# A nanobody against the arsenic resistance regulator ArsR1

The surface this nanobody covers on ArsR1, from Pseudomonas putida, spans helices, strands and the loops between them, mixing charged side chains with nonpolar patches.

Target sequence: MAVRAFPGGHMREILTPPIVFKCLADDTRARMTLLIAREGELCVCELTHALELSQPKISRHLAQLREAGILMDRRKGQWVYYRLHPEVPQWVDAMLKGVVDANQEWLSPDALRLAEMGERPQSPVACA

Starting binder: QVQLQESGGGLVQAGGSLRLSCTTSGFTSSAYAESWFRQAPGEEREFVGAIYWYGGSTDYADSVKGRFTISRDNAKNTFYLQMNSLKTEDTAVYYCAKSFSSRGIRDPAEYDYWGQGTQVTVSS

Nothing here is measured: structures and outcomes alike are computed predictions. Residues are numbered sequentially along each chain, not by an antibody scheme. Each step alters the incumbent, the best design so far.

## The three binding loops

Q: Step 1 puts proline in place of Thr28 in CDR1 and tyrosine in place of Phe100 in CDR3. Is predicted binding better or worse than the incumbent's?

A: Neither; it looks about equal, and the starting design stays. Thr28 hydrogen-bonds to the target backbone at Pro86 and Val88, whereas proline, with no donor, rests against target Glu87. Phe100 lies against target Arg83, which tyrosine only grazes. These original contacts seem dispensable, unless the changes offset each other.

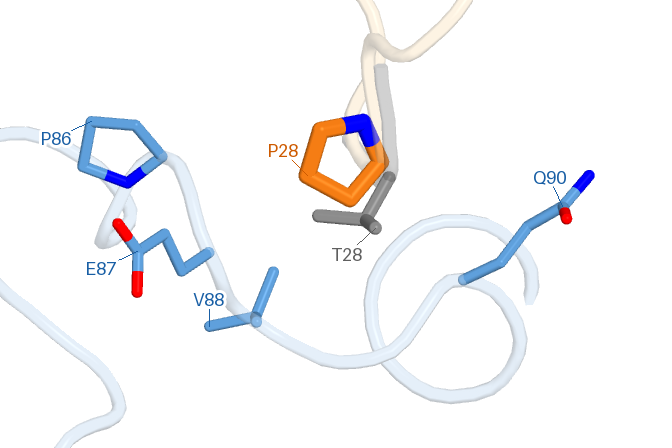
Proline (orange) in place of Thr28 (gray), with target Pro86, Glu87 and Val88 in blue. In every panel, a dashed line is a polar contact in that particular model; the description keeps to bonds found in a majority of the models.

Q: In step 2, is glutamate in place of Trp53, in CDR2, harmful or helpful to the complex?

A: Very harmful, by prediction, and it is dropped. Trp53 sits against target Ala37, Arg38, Lys97 and Val100 and hydrogen-bonds to the Ala37 backbone. The glutamate variant cannot be placed reliably. A small charged group probably cannot replace a broad ring lying on nonpolar side chains and the carbon stems of basic ones.

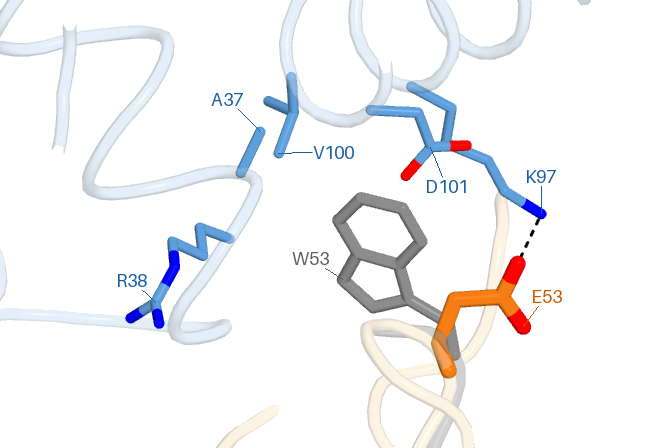
Glutamate in place of Trp53, with target Ala37, Arg38, Lys97 and Val100.

Q: Step 3 puts asparagine in place of Tyr54, tyrosine in place of Phe100 and glutamate in place of Ala109. Does this strengthen binding?

A: No, modelled binding stays about the same, and the incumbent remains. In CDR2, Tyr54 hydrogen-bonds to target Arg38 and Gln104 and covers Val100; the shorter asparagine only brushes target Asp101. In CDR3, Tyr100 keeps target Arg83 and adds Pro86, while position 109 stays out of steady contact. New contacts from binder Thr28 may help balance the losses.

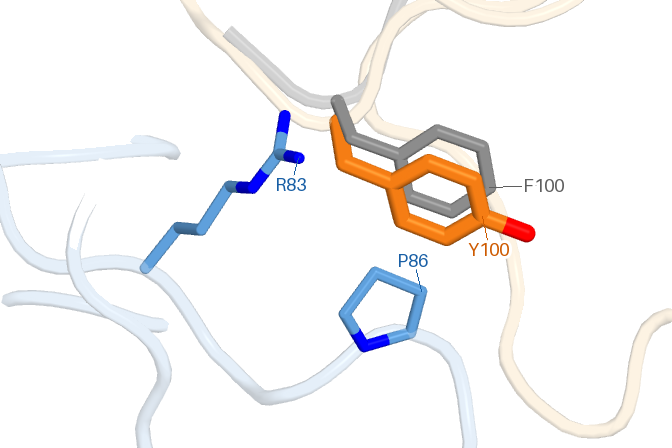
Tyrosine in place of Phe100, with target Arg83 and Pro86.

Q: Step 4 puts serine in place of Thr28, isoleucine in place of Ser30 and phenylalanine in place of Tyr54. Does this reduce affinity?

A: Yes, predicted affinity falls, so none is kept. No dependable bound arrangement emerges. Isoleucine lacks the hydroxyl that Ser30 offers target Asp93, and phenylalanine lacks the one Tyr54 offers target Arg38 and Gln104. Those losses may matter, but the three changes cannot be separated.

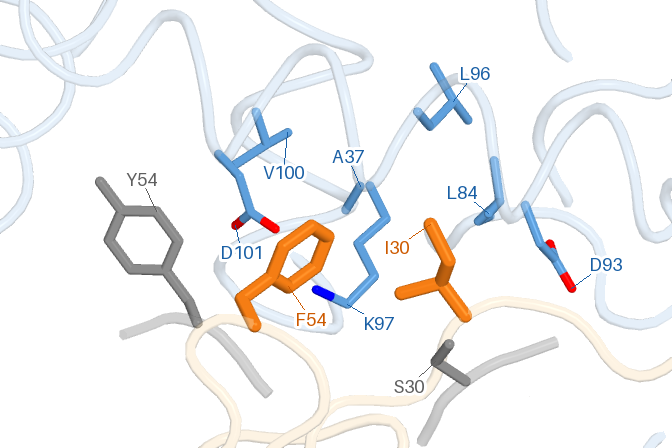
Phenylalanine in place of Tyr54 and isoleucine in place of Ser30, with target Asp93, Lys97 and Val100.

## CDR3 and the target's strands

Q: For step 5, consider isoleucine in place of Phe100, asparagine in place of Ser101 and tryptophan in place of Gly104. Do they raise, lower or preserve binding?

A: They raise predicted binding, and all three enter the incumbent. Where glycine had no lasting contact, Trp104 lies against target Glu41, Lys76 and Tyr81. Asn101 trades serine's hydrogen bonds with target Glu41 and Arg74 for bonds to Arg83 and the Leu84 backbone. Ile100 gives up the contact with target Arg83.

The binder also shifts: its Asp107 forms a salt bridge with target Lys76, while its Thr28 and Ser29 lose bonds to the target backbone. Added aromatic surface and asparagine's longer polar reach plausibly contribute, though neither is isolated.

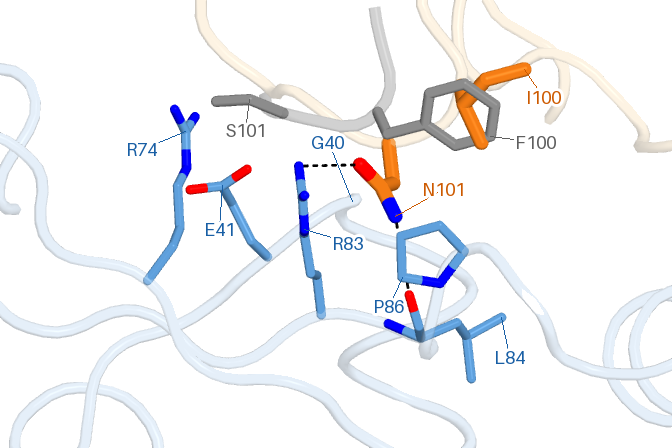
Asparagine in place of Ser101 and isoleucine in place of Phe100, with target Glu41, Arg74, Arg83 and Leu84.

## Along the target helix bearing Lys97 and Gln104

Q: Step 6 puts arginine in place of both Gly55 and Ser57 in CDR2. What outcome would you anticipate?

A: An improvement in computed binding, and both are carried forward. Neither original residue holds onto the target. The long Arg55 side chain reaches target Gln104 with a hydrogen bond, while Arg57 finds no stable partner. That bond is the visible gain, but it need not be the cause.

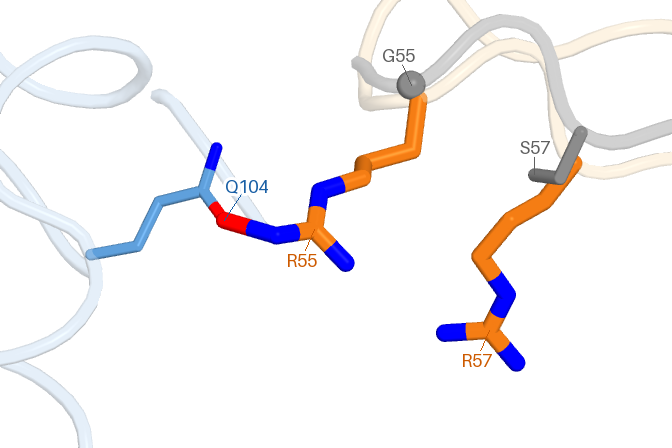
Arginine in place of Gly55 and of Ser57, with target Gln104.

Q: In step 7, does tryptophan in place of Ala31, in CDR1, leave binding better or worse?

A: Better, as modelled, and Trp31 joins the incumbent. Alanine only skims target Lys97, whereas Trp31 hydrogen-bonds to it through its own backbone. Binder Ile100 gains contact with target Pro86, and binder Ser30 swaps its hydrogen bond to target Asp93 for simple packing. Since the ring has no clear partner, it may act by settling the loop.

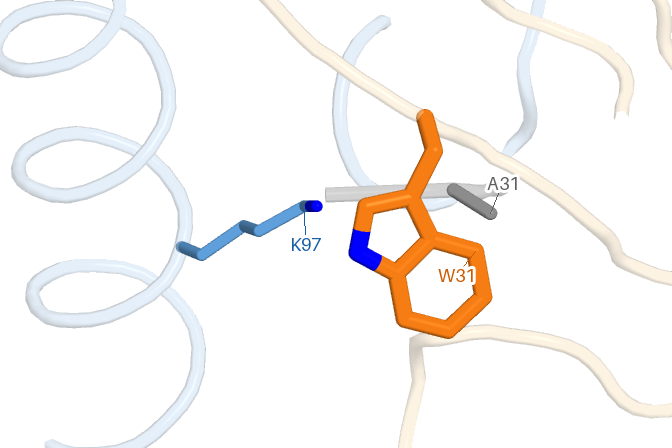
Tryptophan in place of Ala31, with target Lys97.

## The basic patch on the target's strands

Q: Step 8 puts asparagine in place of Ser30 and tyrosine in place of Glu110. Is this harmful or helpful?

A: Harmful in the prediction, so the incumbent stands. In CDR3, Glu110 forms salt bridges with target Arg74, Lys76 and Arg83; tyrosine leans on the first two but offers no charge. Asn30 stays against target Asp93 and adds a bond to the Val88 backbone. Lost charge pairing seems the likelier cause, though it is not tested alone.

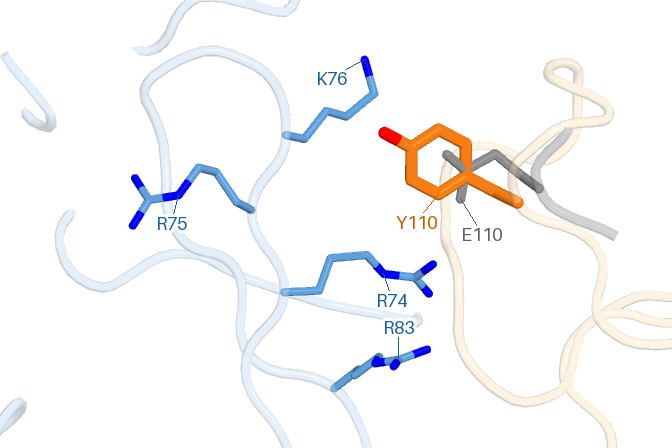
Tyrosine in place of Glu110, with target Arg74, Lys76 and Arg83.

Q: In step 9, does glutamate in place of Asn101 strengthen binding?

A: No, predicted binding gets much weaker, and Asn101 stays. Glutamate gains a salt bridge with target Arg83 but loses asparagine's hydrogen bond to the target's Leu84 backbone. An amide can both donate and accept hydrogen bonds, while a carboxylate only accepts and is costly to remove from water. That may outweigh the attraction of opposite charges.

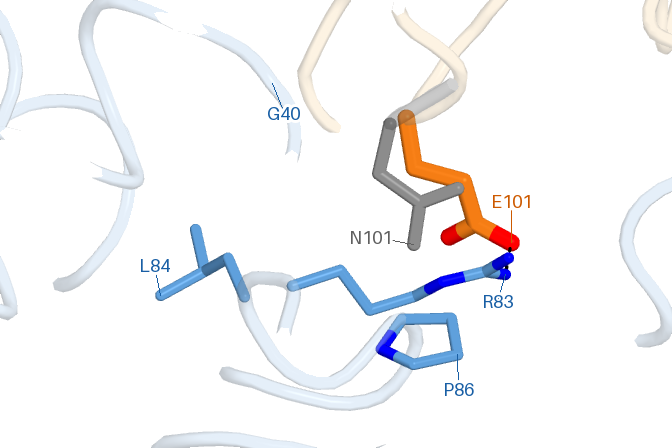
Glutamate in place of Asn101, with target Arg83, Leu84 and Pro86.

## CDR2 beside target Arg38

Q: Step 10 puts phenylalanine in place of Tyr54 and glycine in place of Arg55. Does this reduce affinity?

A: No, expected affinity is left about as it is, and the incumbent is retained. Phe54 loses the hydrogen bond to target Arg38 but still covers Arg38 and Val100, and now meets Gln104. Gly55 drops arginine's bond to target Gln104. Neither bond appears essential, which cautions against crediting step 6 to Arg55 alone.

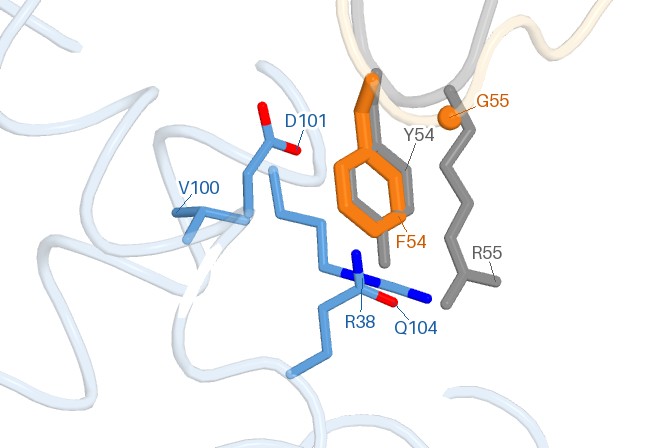
Phenylalanine in place of Tyr54 and glycine in place of Arg55, with target Arg38, Val100 and Gln104.

Q: For step 11, consider phenylalanine in place of Tyr54 with tyrosine in place of Ile100. Do they raise, lower or preserve binding?

A: They lower modelled binding sharply and are discarded. Phe54 sits much as in step 10. Tyr100 loosens isoleucine's contact with target Pro86, and neighbouring Asn101 loses its bonds to target Arg83 and Leu84. Tyrosine, tolerated here in steps 1 and 3, may fit the remodelled CDR3 poorly, though the paired change leaves this uncertain.

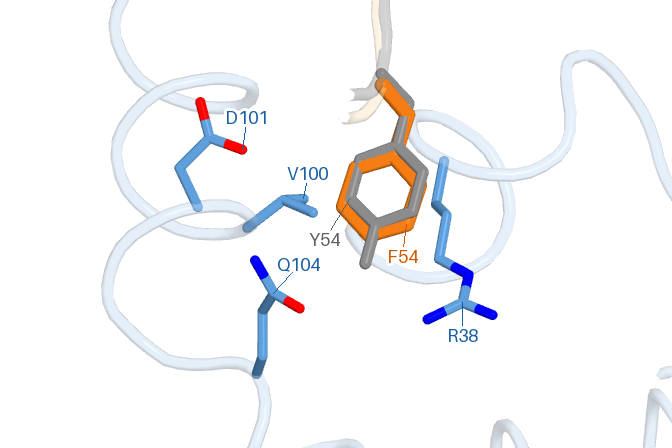
Phenylalanine in place of Tyr54, with target Arg38, Val100 and Gln104.

## CDR3 around target Glu41

Q: Step 12 puts serine in place of Asn101 and glycine in place of Trp104. What would you anticipate?

A: A large decline in predicted binding, so neither is kept. Serine still bonds to target Arg83 but misses the Leu84 backbone. Glycine removes the ring that covers target Lys76, Tyr81 and Ser123, and binder Asp107 loses its salt bridge to Lys76. This supports the value of the Asn101 and Trp104 pair without dividing the credit.

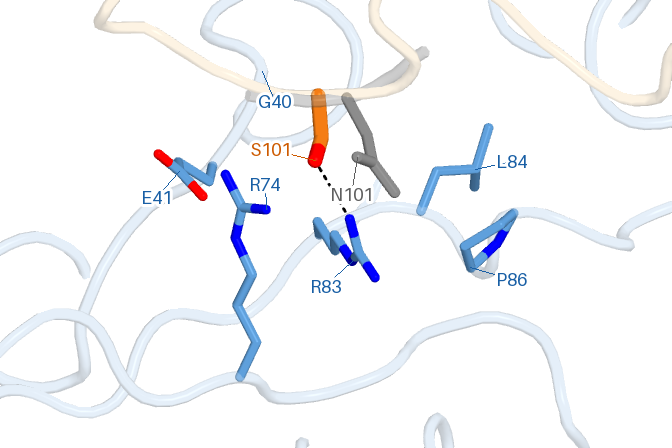
Serine in place of Asn101, with target Arg83 and Leu84.

Q: In step 13, does glycine in place of Ser102 reduce affinity?

A: Yes, computed affinity drops greatly, and Ser102 remains. Serine hydrogen-bonds to target Glu41, whereas glycine makes only a glancing contact with target Glu39. Binder Tyr32 also loses its hold on Glu39. The hydroxyl probably anchors this region, and glycine's flexibility may add to the cost.

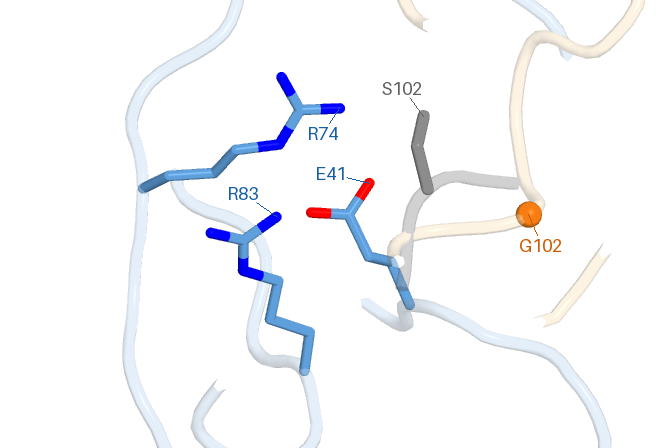
Glycine in place of Ser102, with target Glu41, Arg74 and Arg83.

## CDR1 and CDR2 at the target helix

Q: Step 14 puts glutamate in place of Trp31 and serine in place of Arg55. Is binding better or worse than the incumbent's?

A: Far worse, by prediction, and both are dropped. Trp31 and Arg55 bond to target Lys97 and Gln104 respectively, but the variant's placement is too uncertain to read new contacts. Because step 10 tolerates losing Arg55, suspicion leans toward Glu31, although Ser55 could contribute.

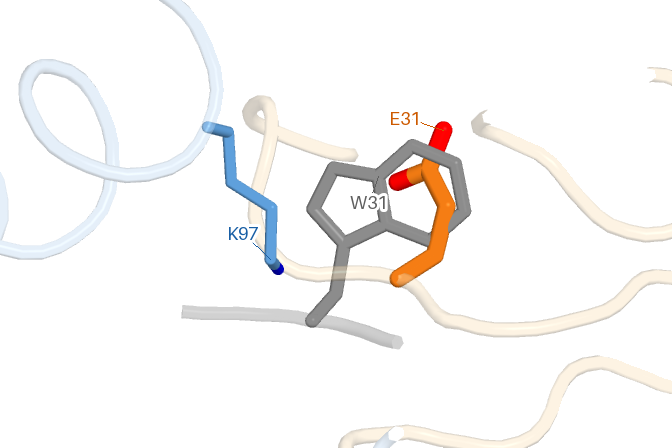
Glutamate in place of Trp31, with target Lys97.

## The whole interface

The best design is the incumbent from step 7, predicted to bind far better than the start. It carries Trp31, Arg55, Arg57, Ile100, Asn101 and Trp104.

Final binder: QVQLQESGGGLVQAGGSLRLSCTTSGFTSSWYAESWFRQAPGEEREFVGAIYWYRGRTDYADSVKGRFTISRDNAKNTFYLQMNSLKTEDTAVYYCAKSINSRWIRDPAEYDYWGQGTQVTVSS

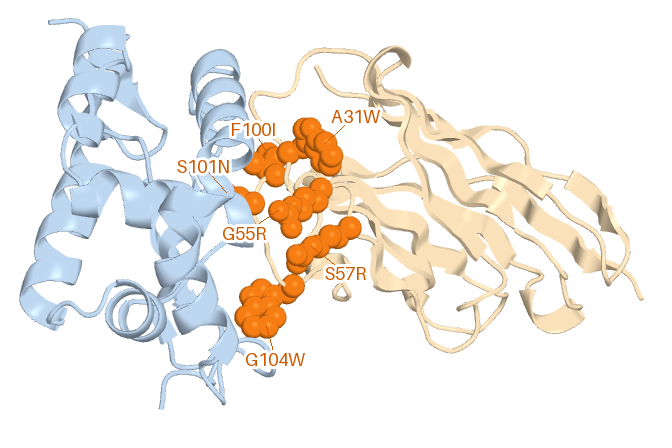
The final complex, with the target pale blue, the binder pale orange and side chains that differ from the start as orange spheres.

The predictions favor large aromatic side chains on the binder at 53, against target Ala37, Lys97 and Val100, and at 104, against target Lys76 and Tyr81. They also favor tryptophan at 31, perhaps for loop shape. In CDR3 they prefer a neutral amide at 101 for target Arg83 and Leu84, a small hydroxyl side chain at 102 for target Glu41, and probably an acid at 110 for the basic patch.

Binder positions 54 and 55 look more forgiving. The predictions argue against glutamate at 53 or 101 and glycine at 102 and, less certainly, against glutamate at 31 or tyrosine at 100 in the final CDR3. A nearby lysine or arginine on this target is not enough reason to add an acid.